Antibody substitutions against cellular retinoic acid-binding protein 1

The antibody covers a largely helical surface of cellular retinoic acid-binding protein 1, together with the loops beside it. Hydrophobic side chains lie among polar and charged ones across this patch.

Target sequence: MSKPNYSGTFHMVEQQNMDAYLEALDVNFALRKIVCLLKPTKEITHDPETGAMKIRTLTTFKNFNMDFTIGKEFTEDLGPVDGRTCQTTVSWEGDKLVCVQRGEKEGRGWTHWLEGDKLHLEMRVQGIVAKQVFKKAN

Starting antibody Fv: VH: QITLKESGPTLVKPTQTLTLTCTFSGFSIEKDHAYVSWIRQPPGKALEWLASIGIDNIEGNNPSLKSRLTVTKDTSKNQVVLTMTNMDPVDTATYYCARLLPVSLDRITLDVWGQGTLVTVSS VL: DIQMTQSPSSLSTSVGDRVTITCRASQGVVSYLAWYQQKPGKAPKLLIYAASSLQSGVASRFSGSGSGTDFTFTISSLQPEDVATYFCQQSKRKPMTFGQGTKLEIK

Residues are numbered sequentially along each chain, without an antibody numbering scheme. All structures and outcomes here are computed predictions, untested by experiment. Each mutant is built from and compared with the template, the best design so far. The first template is the starting antibody, which has no reliably modelled position on the target.

1. What happens on changing heavy-chain leucine 105 to glycine, in CDR-H3? Prediction: the mutant ranks lower. Glycine removes a hydrophobic side chain and can loosen a loop, but neither antibody is placed reliably enough to identify a lost contact.

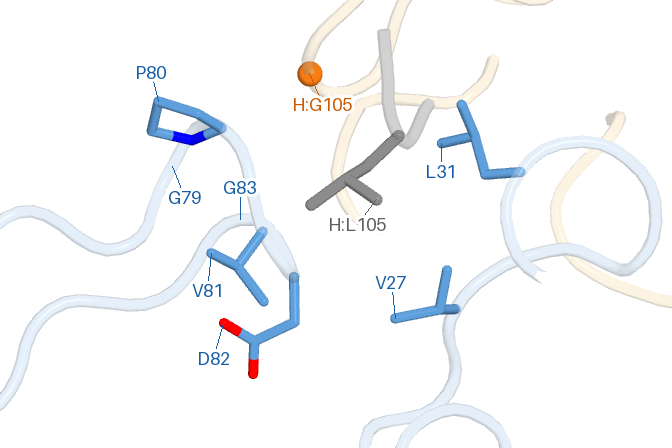
Heavy-chain leucine 105 to glycine, with the old side chain gray, the new residue orange, and target residues including Leu31, Pro80 and Val81 blue. Dashes in these pictures mark polar contacts in a single prediction; some don't hold up in repeat predictions, and the text doesn't count them.

2. How do heavy-chain histidine 33 to glycine, heavy-chain glutamate 59 to aspartate and light-chain methionine 96 to leucine fare together? Prediction: the combination is deleterious. It alters CDR-H1, CDR-H2 and CDR-L3 at once, and with the binding arrangement still uncertain, no single substitution can be blamed.

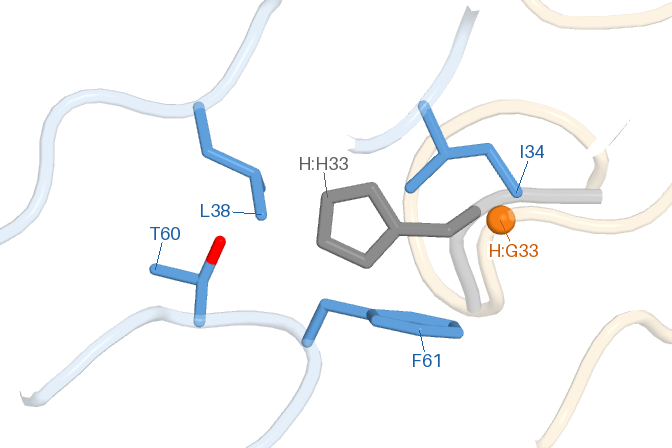
Heavy-chain histidine 33 to glycine, with target Ile34, Leu38, Thr60 and Phe61.

3. What follows from heavy-chain isoleucine 55 to tyrosine, heavy-chain leucine 105 to tryptophan and light-chain methionine 96 to glutamate? Prediction: modelled affinity falls. CDR-H2 and CDR-H3 gain bulky rings while CDR-L3 gains a charge, but there are no dependable contacts to explain the result.

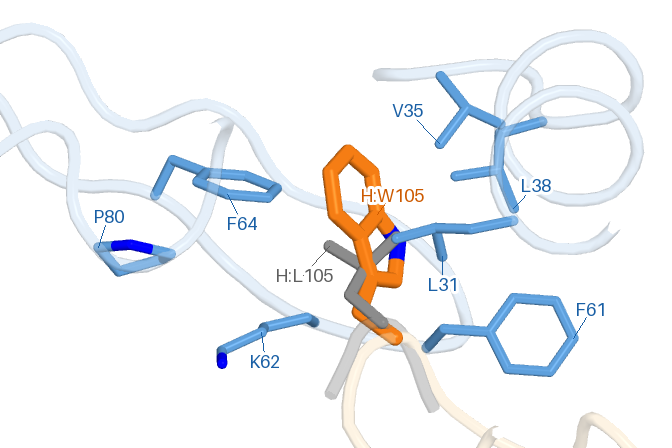
Heavy-chain leucine 105 to tryptophan near target Val35, Phe61 and Phe64, with the old binder laid onto the new pose.

4. What about three heavy-chain substitutions, aspartate 56 to glutamate, glutamate 59 to arginine and leucine 100 to aspartate? Prediction: this mutant ranks below the template. It lengthens one acidic side chain and reverses a charge in CDR-H2, and adds an acid to CDR-H3. The complex remains too uncertain to show which matters.

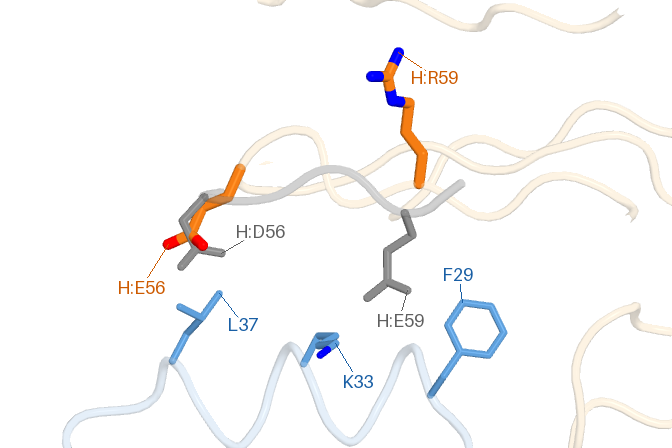
Heavy-chain aspartate 56 to glutamate and glutamate 59 to arginine, with target Phe29, Lys33 and Leu37.

5. What is the effect of heavy-chain tyrosine 35 to aspartate, in CDR-H1? Prediction: the substitution is deleterious. A small charged group may be a poor replacement for a largely nonpolar ring here, although no trustworthy structure supports that inference.

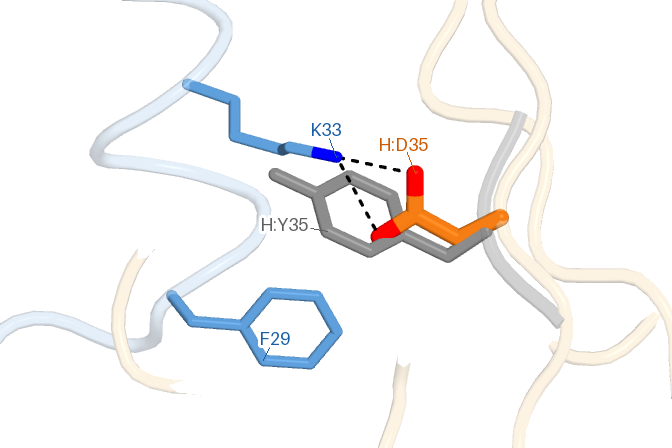
Heavy-chain tyrosine 35 to aspartate near target Phe29 and Lys33, with the old binder laid onto the new pose.

6. How does light-chain methionine 96 to leucine fare alone? Prediction: the change is neutral. Where the methionine's contacts are uncertain, the leucine rests against target Phe29. That hydrophobic pairing brings no clear advantage, so the starting antibody remains the template.

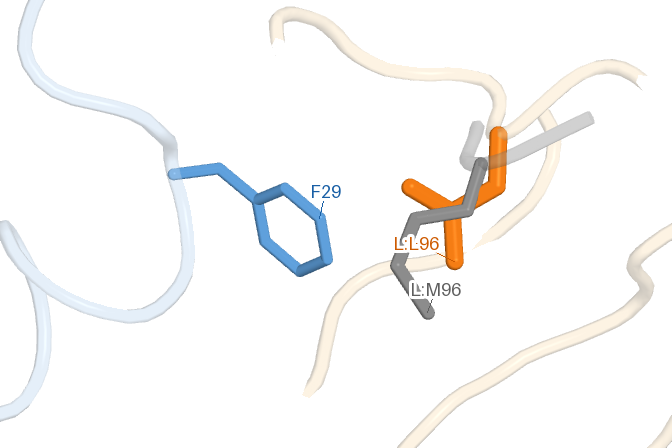
Light-chain methionine 96 to leucine, with target Phe29.

7. What is the effect of heavy-chain tyrosine 35 to leucine? Prediction: the mutant ranks higher and becomes the template. The antibody now has a well-defined position, with the leucine against target Ala30. A compact nonpolar side chain may fit beside this helix more easily than tyrosine or aspartate in this sequence.

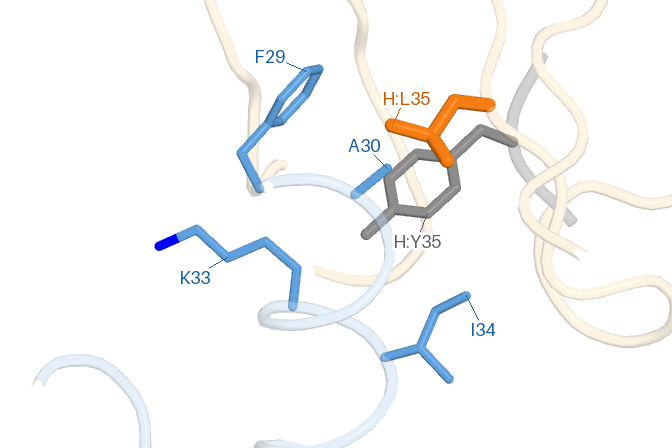
Heavy-chain tyrosine 35 to leucine, with target Phe29, Ala30, Lys33 and Ile34.

8. What happens with light-chain methionine 96 to phenylalanine? Prediction: modelled affinity falls sharply. The template's methionine lies against target Phe29, whereas the mutant can no longer be placed with confidence. A rigid ring may crowd a space that accepts methionine or leucine.

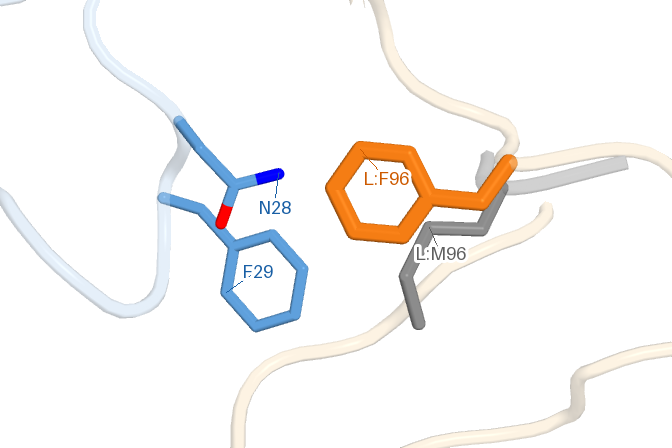
Light-chain methionine 96 to phenylalanine near target Asn28 and Phe29, with the mutant laid onto the template's pose.

9. What if heavy-chain aspartate 56 to threonine and isoleucine 108 to leucine accompany light-chain methionine 96 to phenylalanine? Prediction: the set is strongly deleterious. In the template, heavy-chain Asp56 meets target Leu37, and Ile108 of CDR-H3 meets target Asn28 and Leu31. The mutant's placement is uncertain. The phenylalanine alone causes a large predicted loss, so little can be concluded about its companions.

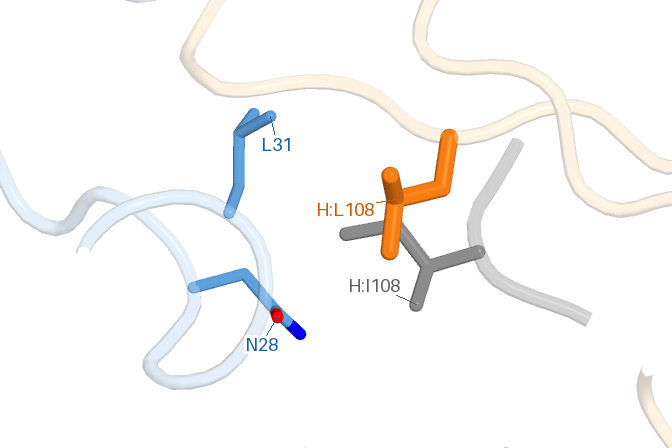
Heavy-chain isoleucine 108 to leucine, with target Asn28 and Leu31.

10. How does heavy-chain histidine 33 to glycine fare alone? Prediction: it ranks lower. The histidine leans on target Phe61, and with glycine no dependable binding arrangement emerges. Loss of that ring contact is a plausible cause.

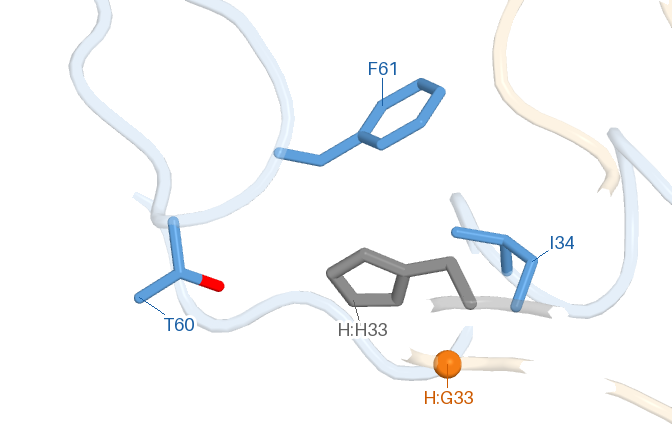
Heavy-chain histidine 33 to glycine, with target Ile34, Thr60 and Phe61.

11. What comes of heavy-chain isoleucine 58 to proline, heavy-chain serine 104 to aspartate and light-chain serine 91 to glycine? Prediction: computed affinity falls. In the template, heavy-chain Ile58 covers target Lys33 and Leu37, heavy-chain Ser104 grazes target Leu31 and Lys62, and the backbone of light-chain Ser91 hydrogen-bonds to target Asn28. Proline and glycine could disturb the loops, but the mutant's contacts are unresolved and the causes cannot be separated.

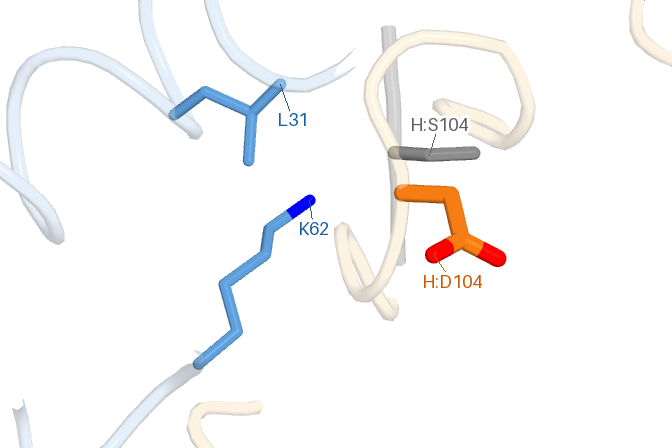
Heavy-chain serine 104 to aspartate, with target Leu31 and Lys62.

12. What happens with heavy-chain glycine 60 to leucine, in CDR-H2? Prediction: modelled affinity rises greatly, and this mutant becomes the template. Glycine hardly reaches target Phe29, while leucine nestles against target Phe29, Ala30 and Lys33, probably filling a gap over the helix. Heavy-chain His33 also gains a hydrogen bond to target Thr60. These gains apparently outweigh the contacts that heavy-chain Leu35, Trp49 and Pro102 lose with target Ala30, Phe29 and Leu31, respectively.

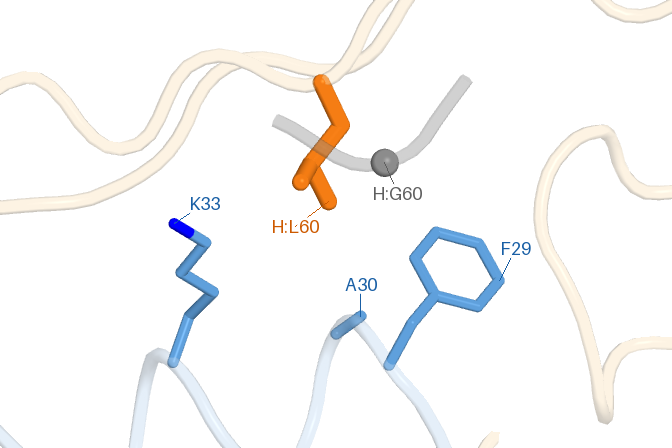
Heavy-chain glycine 60 to leucine, with target Phe29, Ala30 and Lys33.

13. What does heavy-chain aspartate 56 to tyrosine do? Prediction: the ranking is about unchanged, and the template stays. Either side chain contacts target Leu37, and with tyrosine, heavy-chain His33 loses its packing against target Ile34. The larger ring seems to offer no net advantage.

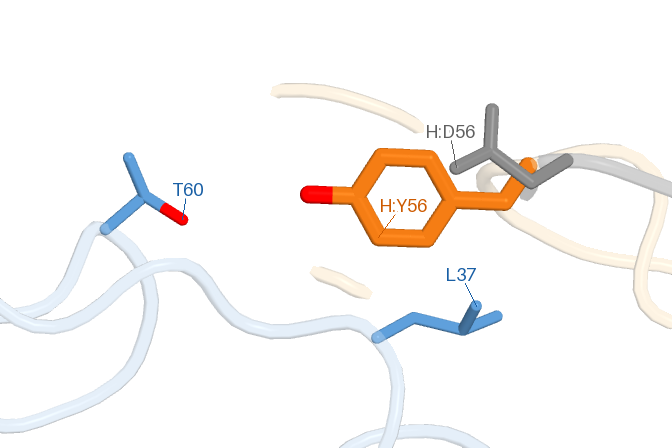
Heavy-chain aspartate 56 to tyrosine, with target Leu37 and Thr60.

14. How does heavy-chain histidine 33 to glycine fare in the present template? Prediction: it ranks far lower. Histidine fits against target Ile34, Thr60 and Phe61 and hydrogen-bonds to the threonine, while glycine only brushes the phenylalanine. Heavy-chain Pro102 loses contact with target Ile34, and heavy-chain Leu105 loses both its contact with target Val35 and its backbone hydrogen bond with target Pro80. Light-chain Lys92 also approaches the like-charged target Arg32. The histidine thus appears to help seat the whole interface.

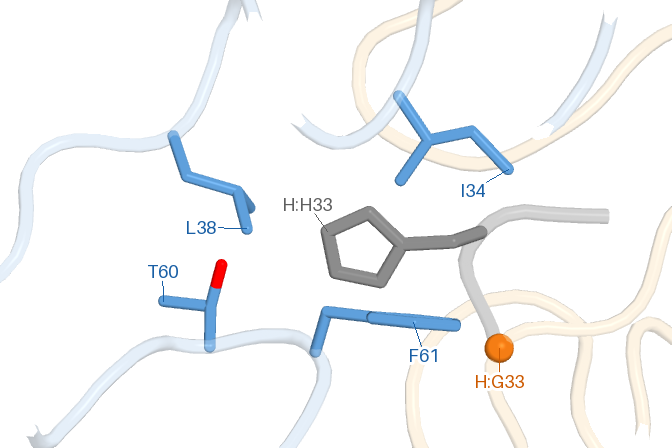
Heavy-chain histidine 33 to glycine, with target Ile34, Leu38, Thr60 and Phe61.

15. What follows from three heavy-chain substitutions, leucine 60 to phenylalanine, aspartate 106 to glutamine and arginine 107 to serine? Prediction: the set is beneficial, and all three enter the template. Phenylalanine keeps the leucine's partners. In CDR-H3, glutamine retains the contact with target Asp82 and the hydrogen bond to the backbone of target Gly83, and adds another to the backbone of target Gly79. A neutral amide may suit this acidic neighbourhood better than aspartate. Serine, like arginine, only skims target Leu31. Light-chain Tyr32 trades a hydrogen bond to the backbone of target Asp26 for packing against target Leu31, and heavy-chain Leu105 loses its backbone bond with target Pro80. No one substitution can take the credit.

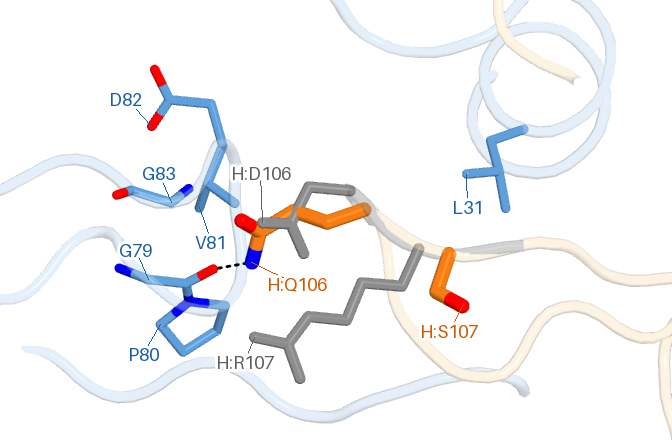
Heavy-chain aspartate 106 to glutamine and arginine 107 to serine, with target Leu31, Gly79, Asp82 and Gly83.

16. What is the effect of heavy-chain leucine 35 to tyrosine? Prediction: this reversal is neutral, so leucine stays. Leucine now only grazes target Ile34, whereas tyrosine contacts target Ala30 and Ile34 and hydrogen-bonds to the alanine's backbone. Light-chain Tyr32 regains its bond to target Asp26. These added contacts do not lift the ranking, and leucine's earlier advantage seems to depend on the surrounding sequence.

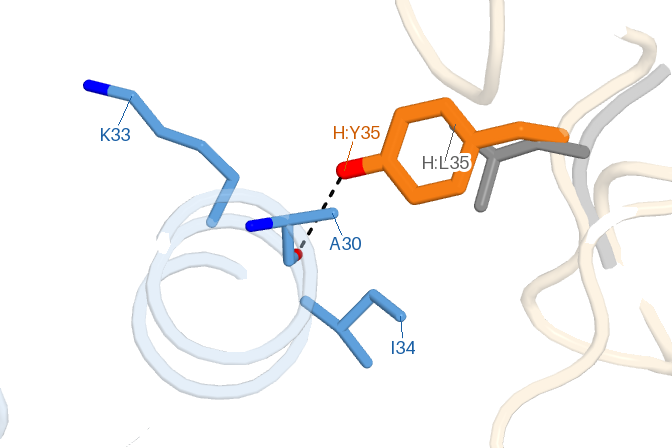
Heavy-chain leucine 35 to tyrosine, with target Ala30, Lys33 and Ile34.

17. What comes of three heavy-chain substitutions, histidine 33 to glutamine, aspartate 56 to isoleucine and proline 102 to tryptophan? Prediction: modelled affinity falls steeply. Glutamine keeps the contact with target Phe61 but loses those with target Ile34 and Thr60, hydrogen bonds included. Isoleucine, like aspartate, scarcely reaches target Leu37. Tryptophan adds target Leu31 to the proline's partners, target Ile34 and Phe61, yet heavy-chain Ile108 loses its hold on that leucine, and heavy-chain Val103 and Gln106 lose hydrogen bonds to target Lys62 and Gly83. New light-chain contacts, including a salt bridge from Arg93 to target Glu23, do not compensate. The missing histidine, a crowded CDR-H3 or both may be responsible.

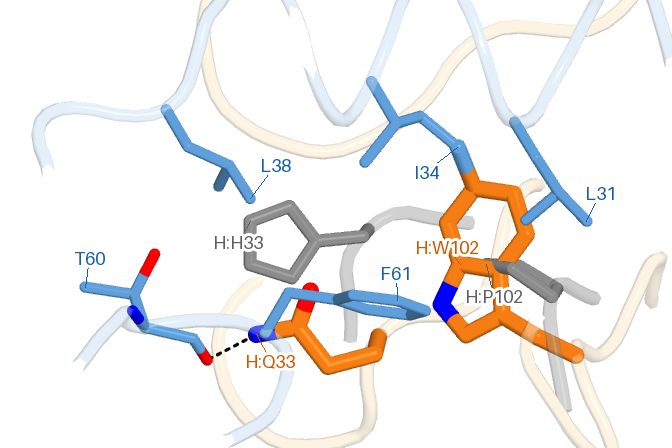
Heavy-chain histidine 33 to glutamine and proline 102 to tryptophan, with target Leu31, Ile34, Thr60 and Phe61.

The best design overall is mutant 15, which ranks far higher than the start and has a confidently modelled interface. It differs from the start by heavy-chain tyrosine 35 to leucine, glycine 60 to phenylalanine, aspartate 106 to glutamine and arginine 107 to serine.

Final sequence: VH: QITLKESGPTLVKPTQTLTLTCTFSGFSIEKDHALVSWIRQPPGKALEWLASIGIDNIEFNNPSLKSRLTVTKDTSKNQVVLTMTNMDPVDTATYYCARLLPVSLQSITLDVWGQGTLVTVSS VL: DIQMTQSPSSLSTSVGDRVTITCRASQGVVSYLAWYQQKPGKAPKLLIYAASSLQSGVASRFSGSGSGTDFTFTISSLQPEDVATYFCQQSKRKPMTFGQGTKLEIK

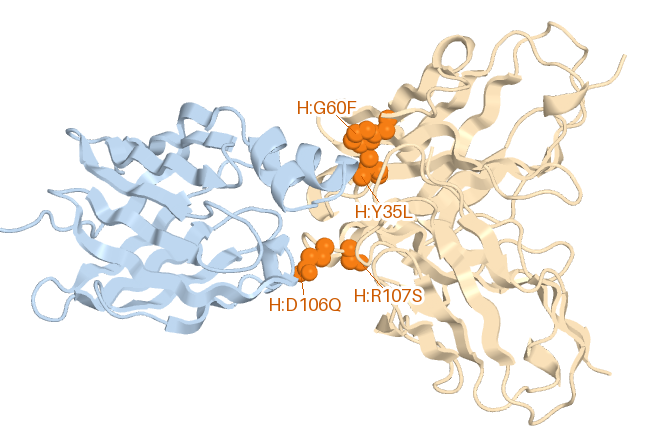
The final complex, with the target pale blue, the antibody pale orange and the side chains that differ from the start as orange spheres.

Against this target, the predictions favor hydrophobic coverage of the helical surface, edged by hydrogen bonds. The clearest preferences are for a substantial nonpolar side chain, leucine or phenylalanine, at heavy-chain position 60 over target Phe29, Ala30 and Lys33, and for histidine at heavy-chain position 33, supplying both a ring and hydrogen bonding beside target Thr60 and Phe61.

In the final model, heavy-chain Ile58, Pro102 and Ile108 extend the nonpolar surface, and heavy-chain Leu105 sits among target Val35, Phe61, Phe64 and Val81. Heavy-chain Gln106 offers an amide to the target backbone, although its benefit is not isolated. Light-chain Tyr32 and Ser91 hydrogen-bond to target Asn28, while light-chain position 96 suits methionine, or possibly leucine, beside target Phe29.

The predictions disfavor glycine at heavy-chain positions 33 and 105, aspartate at heavy-chain position 35 and phenylalanine at light-chain position 96. Once heavy-chain position 60 is filled, tyrosine at heavy-chain position 35 or 56 is tolerated but brings no predicted gain.